A helical minibinder against a DUF2807 protein

The target is a DUF2807 domain-containing protein from Flavobacteriaceae, or possibly one domain of it.

Its sequence: MKSFKLLICSLLISTMAHAQWWGSKGIKGNGKMTTETRTTSDYDGVRCAGSMDFILVAGDEGKITLEGEENLLKYIVTEIKNDQLVVKIEKGVNIKPSWGKTIKITIPFEDIENVSLAGSGDLWNKDIIRSDKLDVSLAGSGDIVLDIESQDVKGSIAGSGDLRLKGSTNDLEASVAGSGDFHGFDLDANNTVVSVAGSGDAKVVSKVSLKARVSGSGDIEYRGNPSKEDTKVSGSGSISN

The starting binder, 73 residues long: DDDEKIKRIVKFMNGEEEELPIEDIEDINELVKLKILLYKYLQKNSDLSLEEIEKKVDKVFDYLLEKFLEKNN

In silico complex, binder last:
Amino acid sequence: MKSFKLLICSLLISTMAHAQWWGSKGIKGNGKMTTETRTTSDYDGVRCAGSMDFILVAGDEGKITLEGEENLLKYIVTEIKNDQLVVKIEKGVNIKPSWGKTIKITIPFEDIENVSLAGSGDLWNKDIIRSDKLDVSLAGSGDIVLDIESQDVKGSIAGSGDLRLKGSTNDLEASVAGSGDFHGFDLDANNTVVSVAGSGDAKVVSKVSLKARVSGSGDIEYRGNPSKEDTKVSGSGSISN
Amino acid sequence: DDDEKIKRIVKFMNGEEEELPIEDIEDINELVKLKILLYKYLQKNSDLSLEEIEKKVDKVFDYLLEKFLEKNN
């Protein structure tokens, strides 16, 4: 009987928190581009957050290259936590690069099993990632594009961003929660489990078995003519071949 | 455990709980799973239309994601 009042209060608190953060002023870039290197230990994966461009290249781990406006680079944190390279913006700081200028962070890899991006930035690789397992996660409005070869691939989106995976795998698990899109027509896969919750879309390949679920208005499109198909839609969305 | 987190989220949505289980969520993959489970739970256990479920679930999970990112970033 008390739930109506508390629900209304909870919604108001959430709105106030958003409005407060929305009004913060950012640190504007000074237009002076520089290149900086930072040294870390090895890592088994990368966790990237912010509005920057993150570029994965094959190479010896631990030498991170930052390119950007000199007064903004000091707010970029690079650290190792739980065998993961963490690259993020300093807590409480909002950076505003000058028009036409970006912050680019080049991250070498040898053996990584995890790639995550949070925020509005973009992440891509220039060299194929080869692994037994690869977990790729996207939260927010940014985009990930990866060329990969792995036995087990998991791709997850929470938000409005786009995740594109290319190459080959045996097992694919793809999940979209929100309005973002999973683009996997260039990722060969034998067995695919794919789920969309919300209005986003997923495009996948499955050559042997497919399990597909839509909850909401989003769509799943699949290719590969799998001999085993298990599809269910709850809502106005669709699953099609 | 997943059922417990879903029930806490529903209680938060109904104003019966003041805090979401943010500390108990380990990664983005778990957030996605919980969002799908919440859709299913509300379809089975509420009078809400699918359109209403989609709107409410998206709203609470946009907030969850924001708070998760603040904690883990």
């Amino acid at each position: 009987m008390k739930s109506f009042k508390l629900l209304i209060c909870s919604l108001l608190i959430s709105t106030m928190a958003h409005a407060q953060w929305w009004g913060s002023k950012g640190i504007k870039g000074n237009g002076k581009m520089t290149t900086e290197t930072r040294t870390t230990s090895d890592y088994d994966g990368v966790r990237c957050a912010g509005s920057m461009d993150f570029i994965l290249v094959a190479g010896d781990e631990g030498k991170i290259t930052l390119e950007g406006e000199e007064n903004l680079l000091k707010y970029i944190v690079t650290e190792i936590k739980n065998d993961q390279l963490v690259v993020k913006i300093e807590k409480g700081v909002n950076i505003k690069p000058s028009w036409g200028k970006t912050i680019k962070i080049t991250i070498p890899f040898e053996d990584i099993e995890n790639v995550s991006l949070a925020g509005s930035g973009d992440l891509w690789n220039k060299d194929i990632i080869r692994s037994d397992k690869l977990d790729v996660s996207l939260a927010g409005s940014g985009d990930i594009v990866l060329d990969i070869e792995s036995q087990d691939v998991k791709g997850s989106i929470a938000g409005s961003g786009d995740l594109r995976l290319k190459g080959s795998t045996n097992d694919l698990e793809a999940s979209v929660a929100g309005s973002g899109d999973f683009h996997g027509f260039d990722l060969d896969a034998n067995n695919t489990v794919v789920s969309v919750a919300g209005s986003g879309d997923a495009k996948v390949v499955s050559k042997v078995s497919l399990k597909a679920r839509v909850s909401g208005s989003g769509d799943i499109e699949y290719r590969g003519n799998p001999s085993k198909e298990d599809t269910k839609v709850s809502g106005s969305g669709s699953i099609s071949n | 455990d997943d059922d417990e987190k879903i029930k806490r989220i529903v209680k938060f949505m109904n104003g019966e709980e003041e805090e979401l289980p943010i500390e108990d969520i380990e990664d983005i993959n778990e957030l996605v799973k919980l969002k799908i489970l919440l859709y299913k739970y509300l379809q089975k256990n509420s009078d809400l239309s699918l359109e209403e479920i989609e709107k409410k679930v998206d709203k609470v999970f946009d907030y969850l994601l924001e708070k998760f990112l603040e904690k883990n970033n």

The site is a series of strands and loops rich in small residues. The target's A118, A139, A158, A177 and A197 offer methyl groups, its glycine-rich loops offer backbone, and serines such as S137, S156 and S217 offer hydroxyls. The binder meets this surface mainly with its second and third helices.

Every structure and binding effect here is calculated, and none is measured. Mutations always belong to the binder, and each mutant is made from and compared with the parent, the best design so far.

Can F12M out-bind the parent? No, the prediction is a tie. Neither the aromatic phenylalanine nor the flexible methionine holds a steady target contact from the first helix. The pose shifts and the binder's Y39 picks up the target's G216, to no net benefit, so the parent stays.

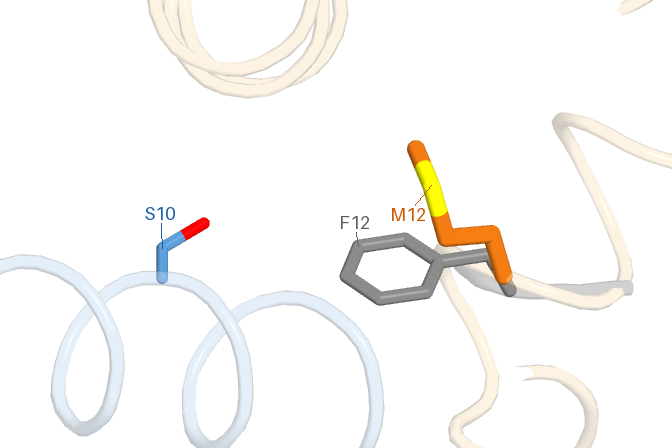
F12M near target S10, with the old side chain gray, the new one orange and target residues blue. These views use one predicted model apiece and draw its polar contacts as dashes; some don't hold up in repeat predictions, and the text doesn't count them.

What does E16G+Y39R+Q43M+Y63V do to binding? A reduction is predicted, and the mutant cannot be placed reliably. In the parent, Y39 rests on the target's A197 and Q43 grazes its S234, while E16 and Y63 have no steady contact. Putting a charge where a ring covers alanine may be costly, but the four mutations cannot be separated.

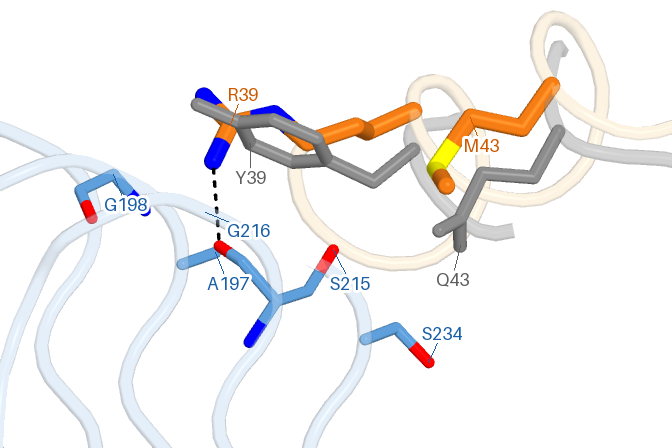
Y39R and Q43M with target A197, G198, S215, G216 and S234.

Would you expect E16D to loosen the binder's hold? No, the modelled hold is about the same. This loop residue keeps its charge, loses a methylene and has no lasting target contact either way. The pose moves, but the mutation is not kept.

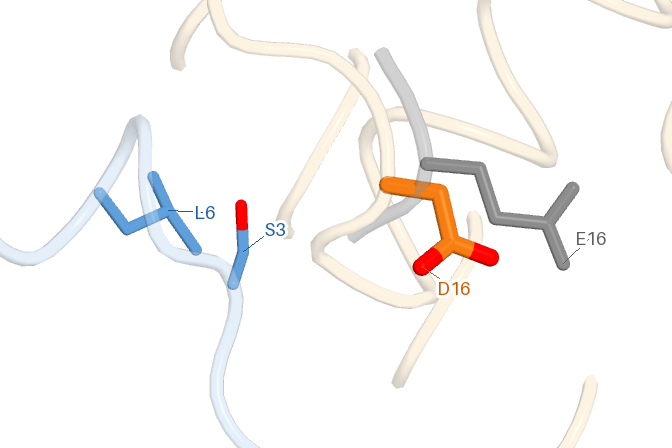
E16D near target S3 and L6.

Can E54R+L65E beat the parent? No, it falls short in the prediction, with no trustworthy pose. The parent's E54 lies against the target's G198 and hydrogen-bonds to its S217, and L65 covers its A139. Reversing one charge and placing another over a methyl group could each do harm.

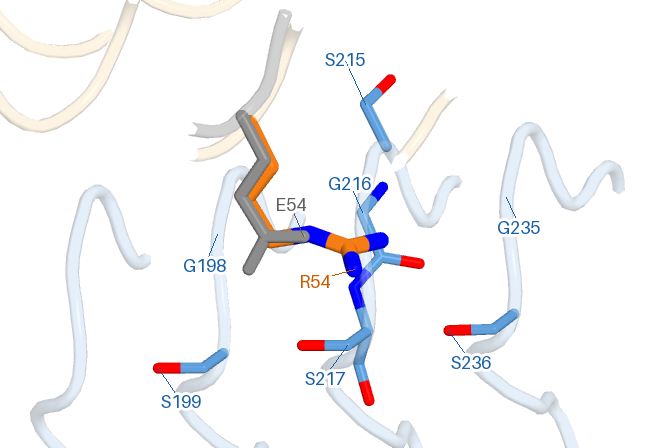
E54R, laid onto the parent's pose, with target G198, S199, G216 and S217.

What is the outcome of F12L+V32R+K35R+Y63H? Predicted binding drops, and again the pose is uncertain. F12 and Y63 have no steady target contact in the parent, but V32 sits on the target's A158, S175 and A177, and K35 also meets A177. A long, charged arginine seems ill suited to valine's close fit, though it is not tested alone.

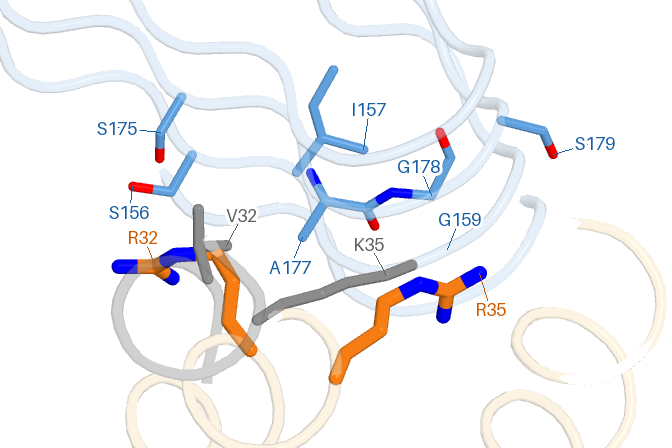
V32R and K35R with target S156, I157, G159, S175 and A177.

Should E16M+L50A loosen the hold? No, the computed hold barely changes. Binder position 16 still makes no steady contact, and alanine gives up leucine's contact with the target's G235 as the pose shifts. That contact appears dispensable, and the parent stands.

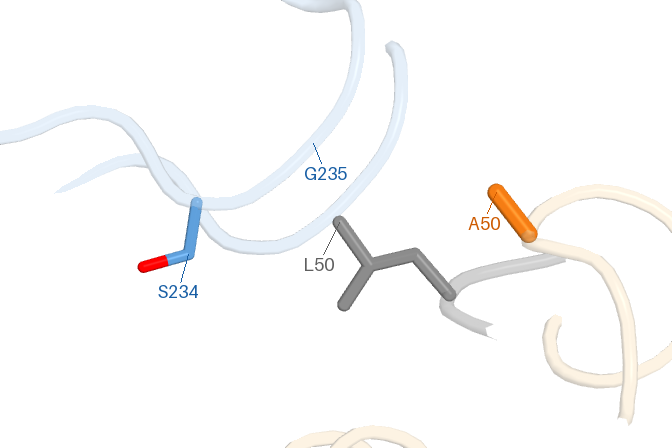
L50A beside target S234 and G235.

Can L50N do better than the parent? No, they are predicted to tie. The polar asparagine lies against the target's G235 as leucine does, in a shifted pose. This spot seems not to need a hydrophobic side chain, and L50 stays.

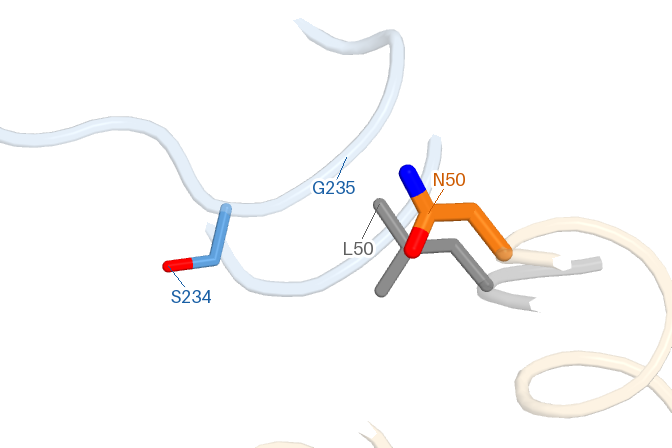
L50N beside target S234 and G235.

What happens to binding with N73V? An improvement is predicted. The binder's terminal asparagine leans on the target's K88 and bonds to it through backbone, whereas valine settles on the target's A118, a nonpolar match.

The pose shifts too. The binder's I28 reaches target L138, L31 reaches target A158, and K35 hydrogen-bonds to the backbone of target A197, while L65 leaves target A139. The gain may owe as much to this reseating as to valine itself. This mutant becomes the parent.

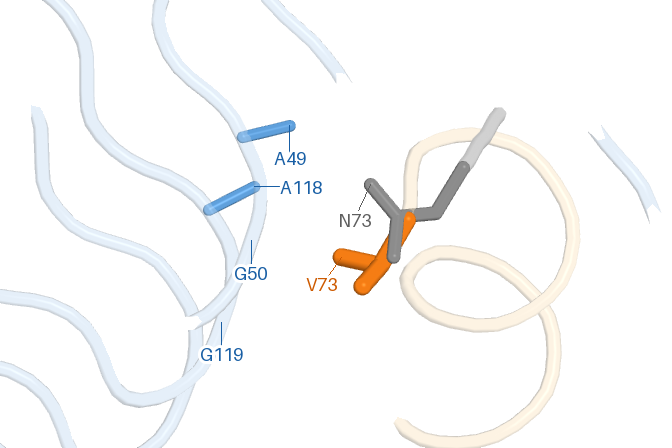
N73V, with the old binder laid onto the new pose, near target A49, G50, A118 and G119.

Would you expect Q43M+Y63M to weaken the grip? No, the modelled grip tightens. Glutamine only brushes the target's S234, while methionine, flexible and nonpolar, packs against it. Binder position 63 has no steady contact before or after. M43 is the more visible explanation, though it is not isolated and also belongs to an earlier, weaker mutant. Both mutations carry forward.

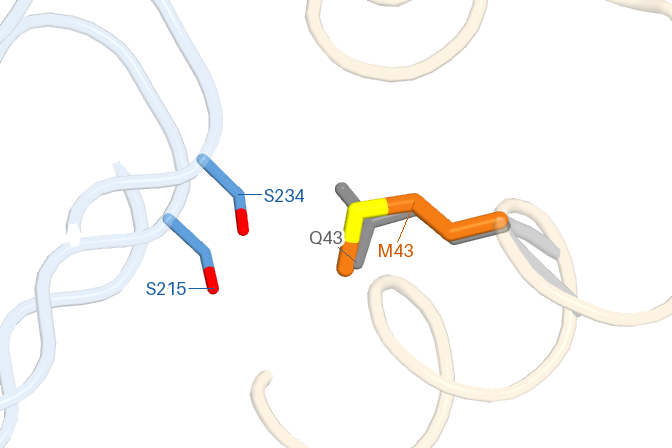
Q43M with target S215 and S234.

Can D58V out-bind this parent? No, it is predicted to fall far short. Aspartate in the third helix only skims the target's G198, and valine makes no steady contact. Yet the binder's K35 and E54 lose their hydrogen bonds to the backbone of target A197 and S217, even as I36 gains contact with A197. Perhaps D58 helps position its polar neighbors.

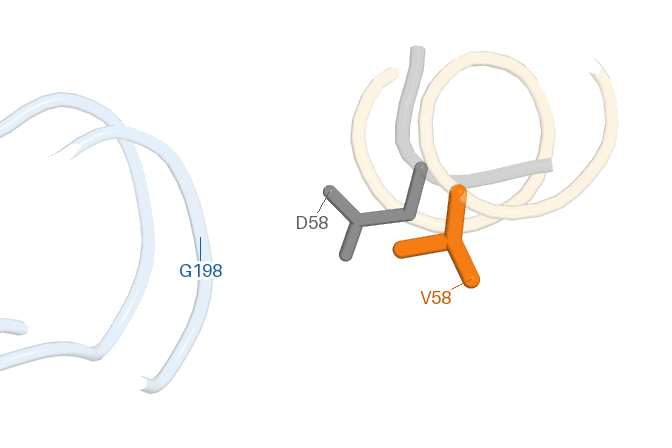
D58V near target G198.

What does K35Q do to binding? A large reduction is predicted. Lysine lies along the target's A177 and A197 and hydrogen-bonds to the A197 backbone. The shorter, neutral glutamine keeps that bond and the A177 contact but stops packing on A197, while the binder's I36 and Y39 gain target A197 and G198. Lysine's length or charge may matter in this setting, but the contacts hardly explain so large a loss.

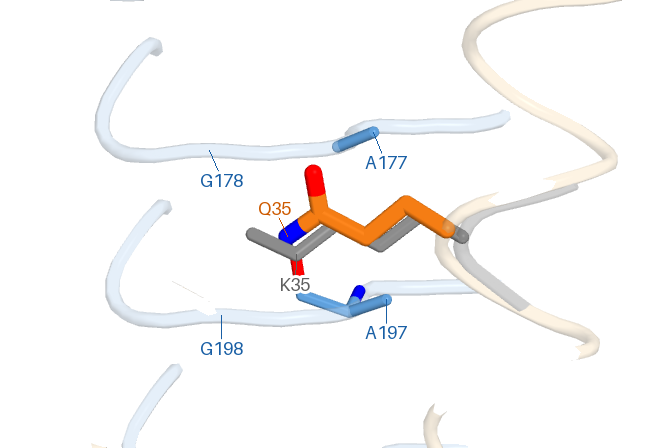
K35Q with target A177, G178, A197 and G198.

Would K35Q+L50F loosen the hold? Yes, greatly, in the prediction. Phenylalanine spreads over the target's G216 and G235, where leucine only grazes G235, and N29 gains a hydrogen bond to target S137. But Q35 keeps only target A177, and E54 loses target G216 and its bond to the S217 backbone. The added ring does not rescue K35Q.

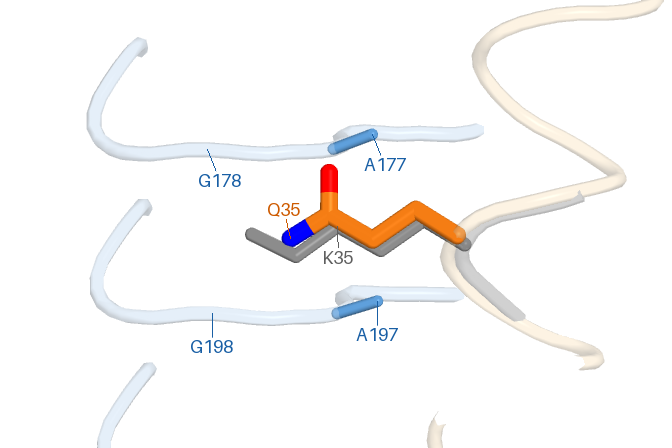
K35Q, from the double mutant, with target A177, G178, A197 and G198.

Can I28V outdo the parent? No, its predicted binding is weaker. Valine keeps isoleucine's contacts with the target's S137, L138 and A139, and adds S156. One carbon fewer might fill the space less well in this pose, but the contacts alone do not account for the drop.

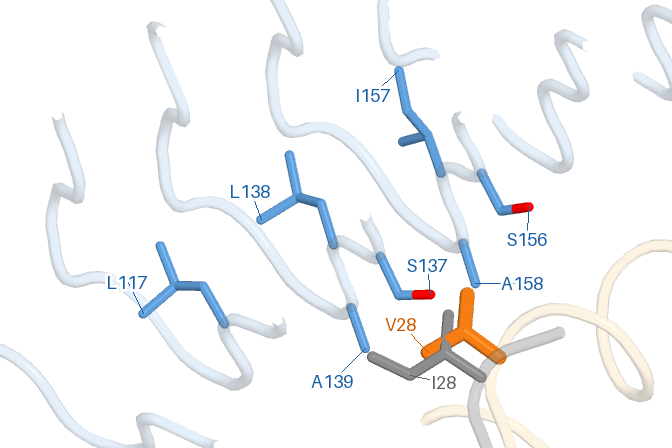
I28V with target S137, L138, A139 and S156.

What comes of F61I? A large loss of predicted binding, with no dependable pose. The parent's phenylalanine reaches from the third helix onto the target's A158 and A177. A broad ring suits such low side chains, and the shorter, branched isoleucine probably cannot cover them or support the binder's helices as well.

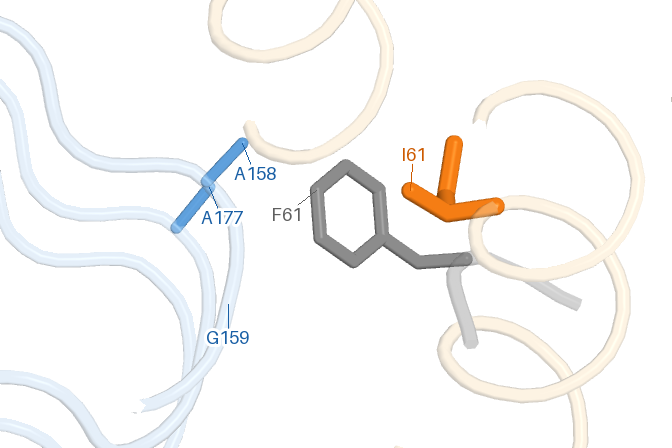
F61I with target A158, G159 and A177.

Would you expect V32P to slacken the grip? Yes, the computed grip is far weaker. Proline touches the same target residues as valine, A158, S175 and A177, but I28 loses target L138 and F61 loses target A158. Proline lacks the amide hydrogen that a helix needs, so it probably distorts the second helix.

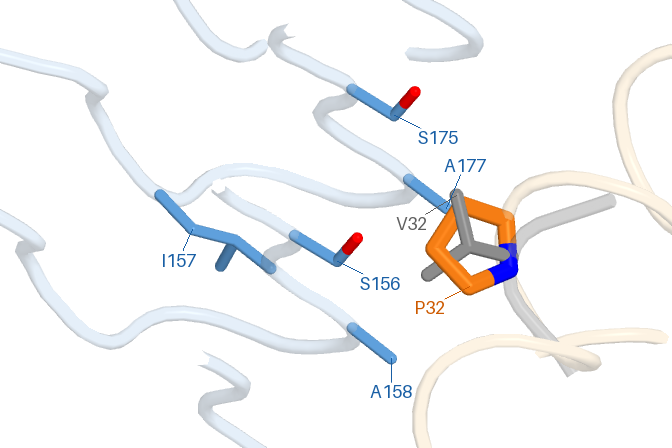
V32P with target S156, A158, S175 and A177.

Can K35I+L50V+E54Q+L69F surpass the parent? No, it is predicted to be far weaker. Isoleucine keeps the target's A177, but its side chain cannot hydrogen-bond to A197, and Q54 gives up glutamate's bonds to target S217. V50 packs on target G216 and G235, and F69 moves from leucine's place on target A139 and G140 to A118 and A139. Meanwhile V73 loses target A118 and L65 loses target A158. Some new contacts form elsewhere, and no single mutation can be blamed.

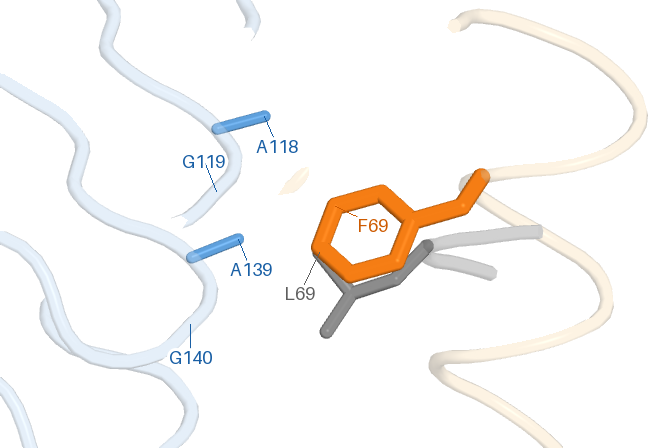
L69F with target A118, G119, A139 and G140.

What is the binding outcome of I28V+K35Q+I36A+E54D? An improvement is predicted, although I28V and K35Q each do harm alone. The pose shifts, and V28 adds the target's S116 to S137, L138 and A139. Q35 stays on target A177 and hydrogen-bonds to the backbone of G159 instead of A197. A36, like isoleucine, only brushes the target, and D54 loses glutamate's bonds to target S217.

Elsewhere, the binder's E26 gains a backbone hydrogen bond with target R47, V32 moves from target S175 and A177 toward S156 and I157, and L31 leaves target A158. All four side chains are smaller, which may together let the helices settle differently, but none earns the credit alone. All four are kept.

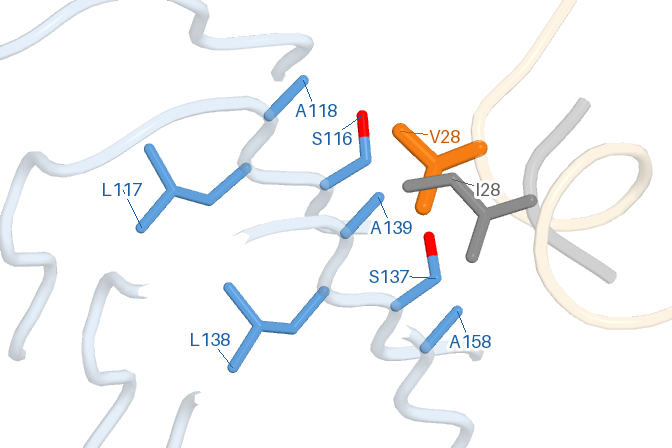
I28V, from the quadruple mutant, with target S116, S137, L138 and A139.

This mutant is the best design overall, with a confidently modelled interface and far better predicted binding than the start. It carries I28V+K35Q+I36A+Q43M+E54D+Y63M+N73V.

Its sequence: DDDEKIKRIVKFMNGEEEELPIEDIEDVNELVKLQALLYKYLMKNSDLSLEEIDKKVDKVFDMLLEKFLEKNV

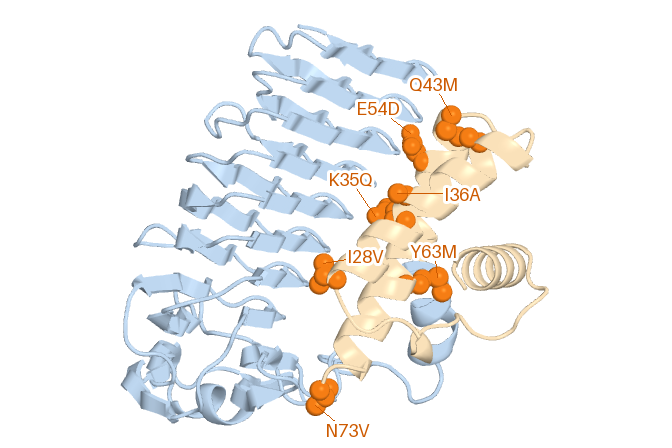
The final complex, with the target pale blue, the binder pale orange and the changed side chains as orange spheres.

So what does this target want? The predictions favor nonpolar side chains laid across its alanines. From the second helix, compact V28 and V32 cover the target strands around A139 and A158. From the third, aromatic F61 covers target A158 and G159, L65 covers A139, and F68 and L69 cover A118. The binder's Y39 and M43 extend the contact from target A197 to S234.

Polar groups are favored where they find partners: N29 with the target's D135 and S156, Q35 with its G159 backbone, and the backbones of E26 and N72 with its R47 and K88. Binder positions 12, 16 and 50 seem tolerant.

The predictions disfavor proline at binder position 32, isoleucine in place of F61 and valine in place of D58, and, less certainly, new charges over the alanines. The best side chain at 28 and 35 depends on its company: isoleucine and lysine are preferred when either is changed alone, and valine and glutamine come out ahead only together, alongside A36 and D54.